# A nanobody on a DUF7344 domain: reading the interface mutant by mutant

The surface that this binder covers has two characters. One part is small and greasy, built from alanine, valine, proline and threonine where helices meet loops. The other is strongly charged, with arginines and lysine lying close to acidic residues. The target is a DUF7344 domain-containing protein from unclassified Halobacteriales, and the binder is a nanobody (VHH). Nobody has measured affinity here: the structures and the outcomes alike are computed predictions.

Target sequence: MSSSGESADHSTVPEEVVADLLDSRRRCHLLAQLAASDGEALVEDLVAAVGAAEQNCGPSELDESTLGEVREEVFERHVPKLTATGVVEYDSMLDRLQLETPEVASRAAEELTDSGGNEVSQKQ

Starting nanobody: QVQLQESGGGLVQTGGSLRLSCKASGRHSEFFLMAWSRQAPGKQREFVASILLIGGGTYYSGSVKGRFTVSRDNAKETVYLQMNDLKPEDSAVYYCAAFFVLSQNFDDPDSLYWGRGTQVTVSS

Here is the predicted structure of the unmutated complex.
């Protein structure tokens, strides 16, 4: 991230946008894992962490097929939407994501724990 | 089906300016947000700037913040990217993207539409 912070006028993502971002279970996992890494992580590490969370296993136990599927979806669907809404920043030089709106990630983590899979699954 | 048409690319010298346009046509649903991304040879596609068509918020990648400005027309069918103080590292194919957010499933590939791209080349 070349900028140490975003302009203050966009630090709050509109509620309807947040609701839409949290309608994807995988996107909630991605945000939660990114937050758990102090808001900054390599894409490949996040892909492994998301896959591990979804498979209920350690990252070293994931097969290449699972990693490939998660990686493809992250790059094709989630990173574009998360960057376009200002929730994360992508550094193409380092292949790294940085969380820009910690409150959205906190809500993603809450969606995964407060309602378990029920509420998040219904919204998906 | 949504069709996105970018225009305004070209060759410009370092320090120069260009204005890109992206016109959306086709479906009657309103886009929730529109964004610009770019891809240089040998690199992953990366986010540049976006505008939320609900609320009007804008966001920029750190590499372009302060130099690029995204805006939209009143009908929310055309989005512009004003690029000032261009640098050789800004050379890329620039793609317009549009998202249906609250009216469609985020995991549906049809919820994210890309244009064909317009080339921007910044010479030293």
């Amino acid at each position: 991230m070349s900028s140490s912070g975003e302009s203050a006028d966009h630090s709050t993502v509109p509620e309807e946008v947040v609701a839409d971002l949290l309608d994807s279970r995988r996107r909630c996992h991605l945000l939660a894992q990114l937050a758990a890494s102090d808001g900054e992580a390599l894409v490949e590490d996040l892909v492994a962490a998301v896959g591990a969370a979804e498979q209920n296993c350690g990252p070293s136990e994931l097969d290449e097929s699972t990693l490939g599927e998660v990686r493809e979806e992250v790059f094709e669907r989630h990173v574009p939407k998360l960057t376009a809404t200002g929730v994360v920043e992508y550094d193409s030089m380092l292949d790294r994501l940085q969380l820009e709106t910690p409150e959205v990630a906190s809500r993603a983590a809450e969606e995964l724990t407060d309602s378990g899979g029920n509420e998040v699954s219904q919204k998906q | 089906q949504v069709q996105l048409q970018e225009s305004g690319g070209g060759l410009v010298q370092t320090g120069g300016s260009l204005r890109l346009s992206c016109k959306a046509s086709g479906r009657h649903s309103e886009f929730f947000l529109m964004a610009w991304s770019r891809q240089a040879p040998g690199k992953q596609r990366e986010f540049v700037a976006s505008i939320l068509l609900i609320g009007g918020g804008t966001y920029y990648s750190g590499s372009v913040k302060g130099r690029f400005t995204v805006s939209r027309d009143n009908a929310k069918e055309t989005v512009y990217l004003q690029m000032n103080d261009l640098k050789p590292e800004d050379s890329a194919v620039y793609y317009c993207a549009a998202f249906f957010v609250l009216s469609q499933n985020f995991d549906d590939p049809d919820s994210l539409y890309w244009g064909r791209g317009t080339q921007v080349t910044v010479s030293s």

Numbering runs sequentially along each chain. In the starting model, the binder's Phe47, Leu33 and Ser50 gather around the target's Ala84, and Phe99 covers Pro80, Lys81 and Ala84. Tyr59 sits against Gly86, while Asp110 pairs with Arg27 and Arg77. This design is the first current lead.

1. The first mutant carries two CDR3 mutations, V101P and N105I. Val101 only grazes the target's Asp20, and Asn105 has no lasting contact with the target. The pair scores above the starting design and becomes the current lead. Yet the contacts hardly move: Pro101 still just brushes Asp20, and Ile105 still touches nothing steadily. Proline is the more rigid residue, so a stiffer loop may help, but the contacts don't show it, and the two mutations can't be separated.

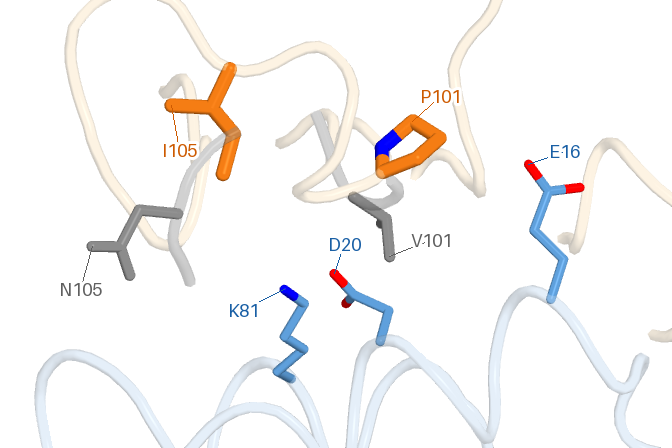
V101P and N105I near the target's Glu16, Asp20 and Lys81, with the old side chains gray, the new ones orange and the target's residues blue. Dashes in these pictures mark polar contacts in a single prediction; the discussion ignores those that don't recur across predictions.

2. Now a single mutation in CDR2, Y59T. Tyr59 lies against the target's Gly86, offering a broad aromatic ring with a polar tip. By the score, this mutant is far inferior to the current lead, which stays in place. The model finds no placement for it that can be trusted, so there are no new contacts to read. Threonine is much smaller and has no ring, and the likely loss is the surface that tyrosine covers.

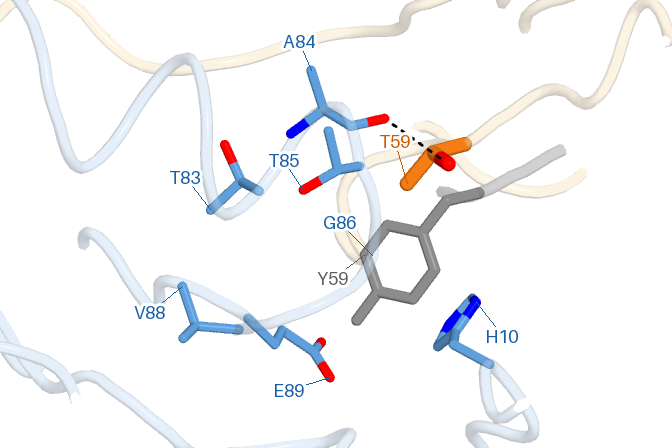
Y59T beside the target's His10, Thr83, Ala84, Thr85, Gly86, Val88 and Glu89.

3. Three mutations come together: Y59L in CDR2, with D110Y and L112Y in CDR3. Tyr59 rests on Gly86, Asp110 forms salt bridges with the target's Arg27 and Arg77, and Leu112 lightly meets Glu76. The mutant is predicted to impair binding severely, and the current lead is kept. Its pose is too uncertain to interpret. D110Y removes a negative charge that faces two arginines, which may contribute, but no single mutation can be blamed.

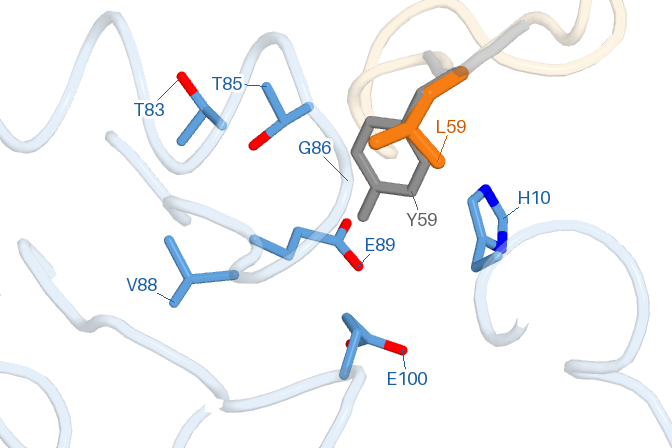
Y59L, laid onto the earlier design's pose, near the target's His10, Thr83, Thr85, Gly86, Val88, Glu89 and Glu100.

4. This mutant combines L52I and I54S in CDR2 with D110E in CDR3. Leu52 and Ile54 both skim the target's Pro14, and Asp110 holds its salt bridges to Arg27 and Arg77. Far below the current lead is where it scores, so the lead doesn't change. The model again gives no dependable arrangement. Glutamate keeps the charge of aspartate but is longer, and I54S gives up greasy surface; which of the three matters is left open.

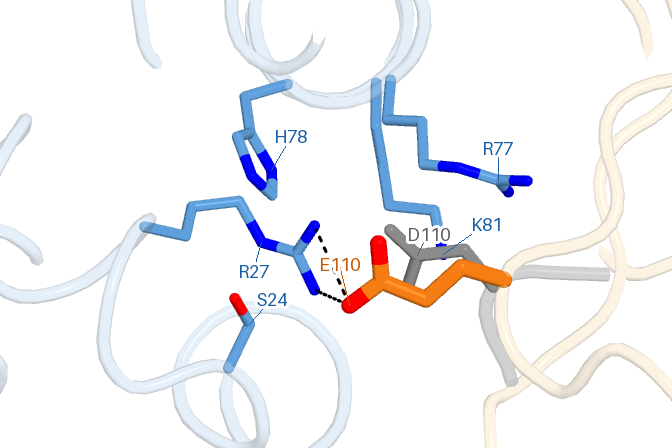
D110E facing the target's Ser24, Arg27, Arg77, His78 and Lys81.

5. S50D and Y59R change CDR2, and D110E returns in CDR3. The side chain of Ser50 hydrogen-bonds to the backbone of the target's Ala84 and also lies against that residue. Tyr59 covers Gly86, and Asp110 pairs with the two arginines. The result is far inferior by the score, and the current lead survives. With no reliable pose, the new contacts are unknown. S50D places a charge where a small, neutral side chain sits against alanine, a plausible cost, though the mutations are not separated.

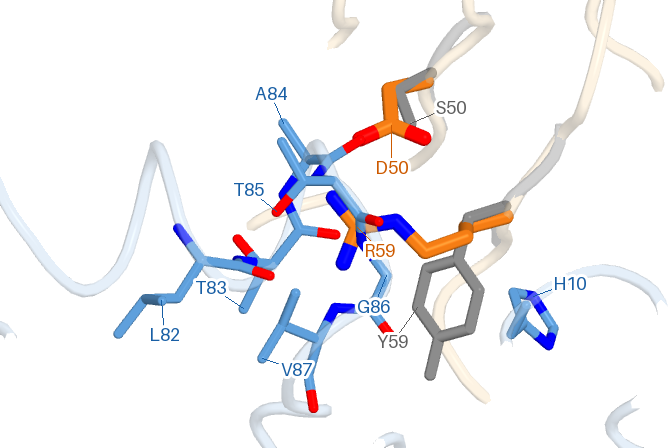
Y59R and S50D, laid onto the earlier design's pose, near the target's His10, Leu82, Thr83, Ala84, Thr85, Gly86 and Val87.

6. Position 59 is tested alone again, this time as Y59W. The ring is kept but made larger, at the spot where Tyr59 meets Gly86. The mutant scores below the current lead, though not by the wide margin of Y59T, and is not carried forward. Here a pose can be read: Trp59 now lies on the target's Thr85, and the whole binder shifts. The bulkier side chain probably doesn't fit the space that tyrosine occupies.

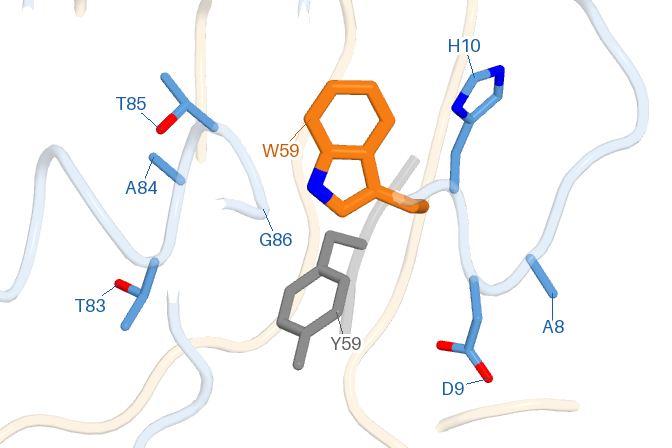
Y59W near the target's Ala8, Asp9, His10, Thr83, Ala84, Thr85 and Gly86.

7. Next come Y59D and D110E. One replaces the ring on Gly86 with a short acid; the other lengthens the acid that pairs with Arg27 and Arg77. Binding is predicted to be impaired by a large margin, and the current lead holds. The modelled pose can't be relied on. Aspartate at 59 brings charge and loses the aromatic surface, a likely handicap, but D110E travels with it.

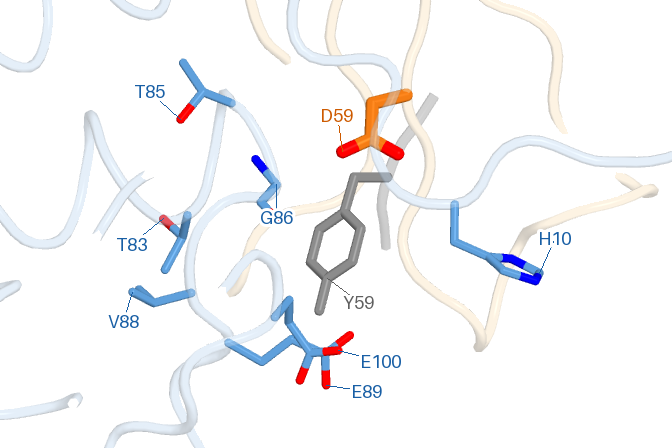
Y59D near the target's His10, Thr83, Thr85, Gly86, Val88, Glu89 and Glu100.

8. Y59D appears once more, now with A35L. Ala35, in CDR1, makes only slight contact with the target's Ala84, while Tyr59 sits on Gly86. Once again the mutant scores far below the current lead, which remains. No trustworthy pose emerges. Since D110E is absent here, that mutation isn't needed for a large drop alongside Y59D. Still, A35L adds bulk at a small site, so Y59D is not isolated either.

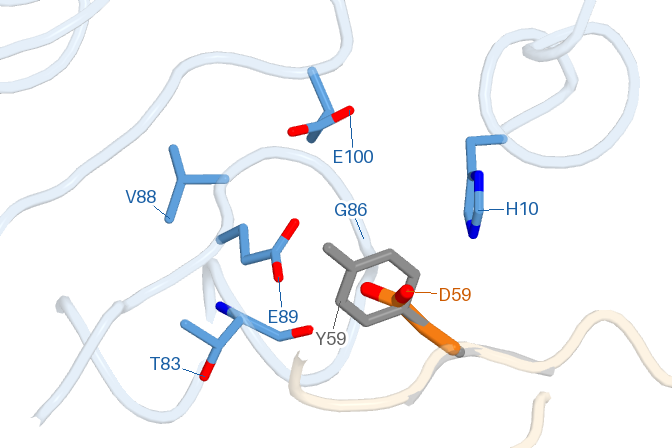
Y59D, laid onto the earlier design's pose, near the target's His10, Thr83, Gly86, Val88, Glu89 and Glu100.

9. Y59S is paired with P109D in CDR3. Tyr59 has its usual place on Gly86, and Pro109 makes a marginal contact with the target's Arg77. By the score this mutant is much inferior, and the current lead is unchanged. Its placement stays unresolved. Serine, like threonine, is small and lacks a ring, which fits the fall seen with Y59T, although P109D may play a part.

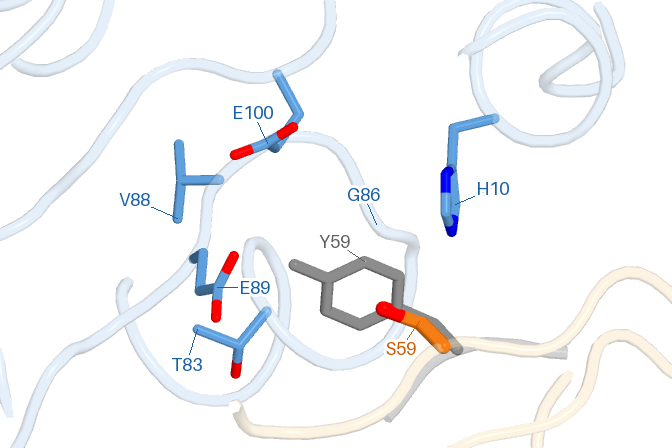
Y59S, laid onto the earlier design's pose, near the target's His10, Thr83, Gly86, Val88, Glu89 and Glu100.

10. A single CDR3 mutation, L102D, puts an acid in place of a greasy side chain. The backbone of Leu102 hydrogen-bonds to the target's Asp20. The mutant is predicted to improve binding and becomes the current lead. Asp102 keeps that backbone bond and gains salt bridges with Arg27, Arg77 and Lys81, which probably outweigh having a like charge, Asp20, close by. Around it, Phe32 now meets Lys81, Leu52 reaches Val17, and the backbone of Phe100 bonds to Lys81. Asp110 gives up its salt bridge with Arg27.

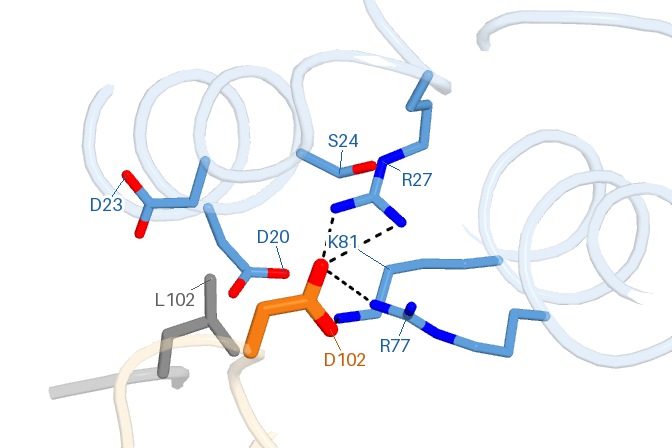
L102D among the target's Asp20, Asp23, Ser24, Arg27, Arg77 and Lys81.

11. Three mutations arrive together: L53S in CDR2, with S111D and L112I in CDR3. Leu53 and Ser111 have no lasting contact with the target, while Leu112 lies on Pro80. This mutant is superior by the score and is the new current lead. Ile112 now rests on Arg77, but Ser53 and Asp111 still make no steady contact, Leu52 loses Val17, and Asp102 loses its bridge to Arg77. The contacts don't account for the gain; an extra negative charge near a basic patch may help, with the credit shared.

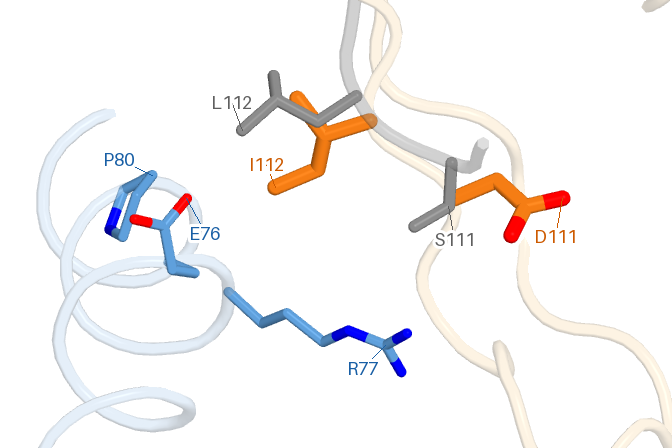
L112I and S111D near the target's Glu76, Arg77 and Pro80.

12. L52N and Y59Q alter CDR2, and D107L alters CDR3. Leu52 sits on Pro14. In this lead, the side chain of Tyr59 hydrogen-bonds to the backbone of Thr12 and covers Thr85 and Gly86. The backbone of Asp107 bonds to Arg77. The mutant scores far below the current lead, which stands. The model can't settle its pose. Glutamine is polar but has no ring, so Y59Q may again cost aromatic surface, one candidate among three.

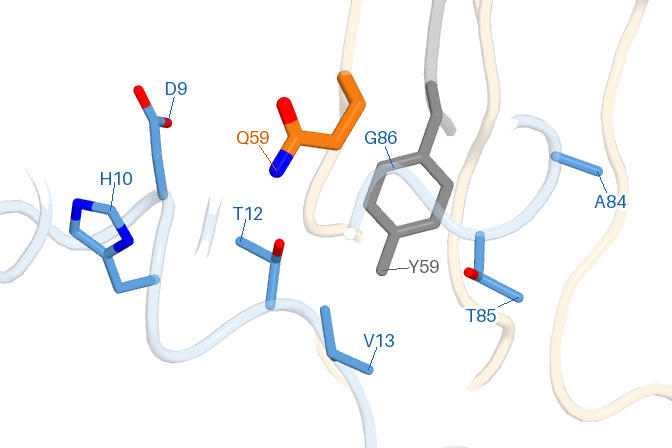
Y59Q near the target's Asp9, His10, Thr12, Val13, Ala84, Thr85 and Gly86.

13. D108W swaps a small acid for a large aromatic in CDR3. Asp108 has only a faint contact with the target's Arg77. The score is about level with the current lead, so nothing is carried forward. Trp108 finds no steady partner on the target. A position that contributes little contact before or after would be expected to matter little.

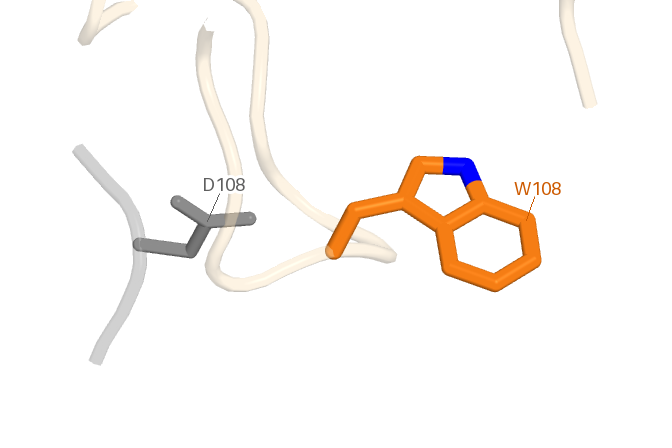
D108W, with the old binder laid onto the new pose; no target residue is close enough to be drawn.

14. P101G, D107Y and I112F all fall in CDR3. Pro101 brushes Asp20, the backbone of Asp107 bonds to Arg77, and Ile112 lies on Arg77. This one is far inferior by the score, leaving the current lead in place. Gly101 still brushes Asp20, Tyr107 has lost its bond, and Phe112 moves to Pro80. Asp102 regains Arg77, but Gln44 leaves Phe75 and Trp114 leaves Pro80. The lost contacts may contribute; no one mutation can be singled out.

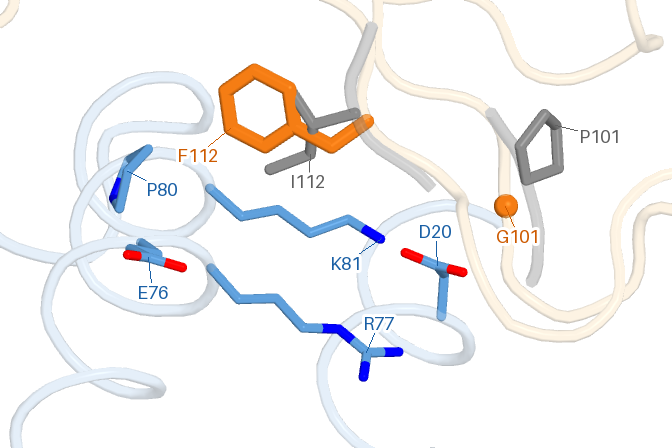
I112F and P101G near the target's Asp20, Glu76, Arg77, Pro80 and Lys81.

15. F32L is a lone mutation in CDR1. Phe32 spreads over the target's Val17, Asp20 and Lys81. The mutant scores above the current lead and replaces it. Leu32 keeps only Val17, while Asp102 regains its salt bridge with Arg77 and Trp114 loses Pro80. The smaller greasy side chain still suits valine, and the recovered charge pair may explain the gain.

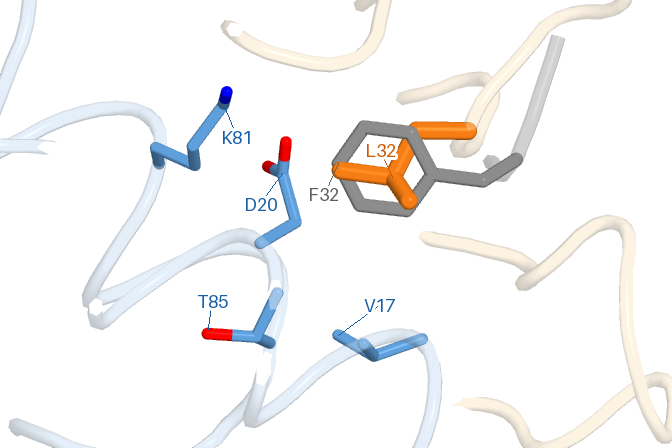
F32L near the target's Val17, Asp20, Lys81 and Thr85.

That mutant is the best design overall, and it scores far above the starting nanobody.

Final nanobody: QVQLQESGGGLVQTGGSLRLSCKASGRHSEFLLMAWSRQAPGKQREFVASILSIGGGTYYSGSVKGRFTVSRDNAKETVYLQMNDLKPEDSAVYYCAAFFPDSQIFDDPDDIYWGRGTQVTVSS

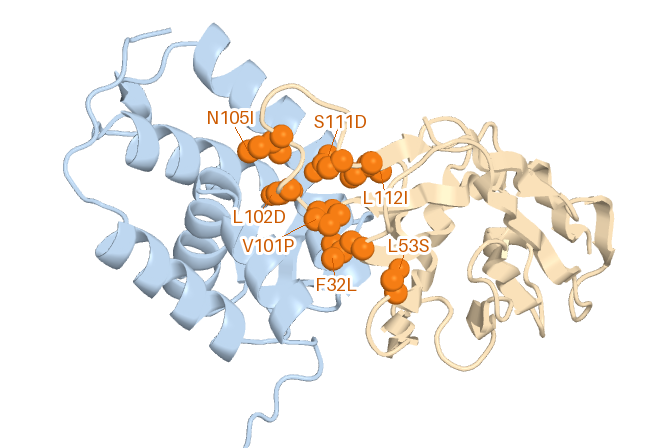
The whole final complex, with the target pale blue, the binder pale orange and the side chains that differ from the start as orange spheres.

So what does this target want from a binder, as far as the predictions go? Around Ala84 they favor a compact, mostly greasy contact. Leu33, Phe47 and Phe99 provide it, and Ser50 adds a side-chain bond to the backbone of Ala84. The first three are never mutated, so their importance is inferred from contacts alone, and S50D is seen only in company.

Position 59 calls for tyrosine. Every replacement scores lower, but only threonine and tryptophan are tested alone: the first falls far, the second less so. An aromatic ring of tyrosine's size, with a polar tip, is the safest reading.

Against Arg27, Arg77 and Lys81, the predictions favor acids. L102D earns its gain alone. In the final model Asp111 also pairs with Arg77 and Lys81, though S111D came in with other mutations. Changes to Asp110 always accompany others in mutants that fall far, so keeping it is prudent rather than proven.

Leucine at 32 is favored over phenylalanine against Val17. Leu52 beside Pro14 and isoleucine at 112 look sensible, but their alternatives are never isolated. Position 108 appears tolerant. What to avoid is shrinking or charging position 59, and, more tentatively, placing a charge at 50 or disturbing Asp107, whose backbone holds Arg77 in the lead where it is mutated.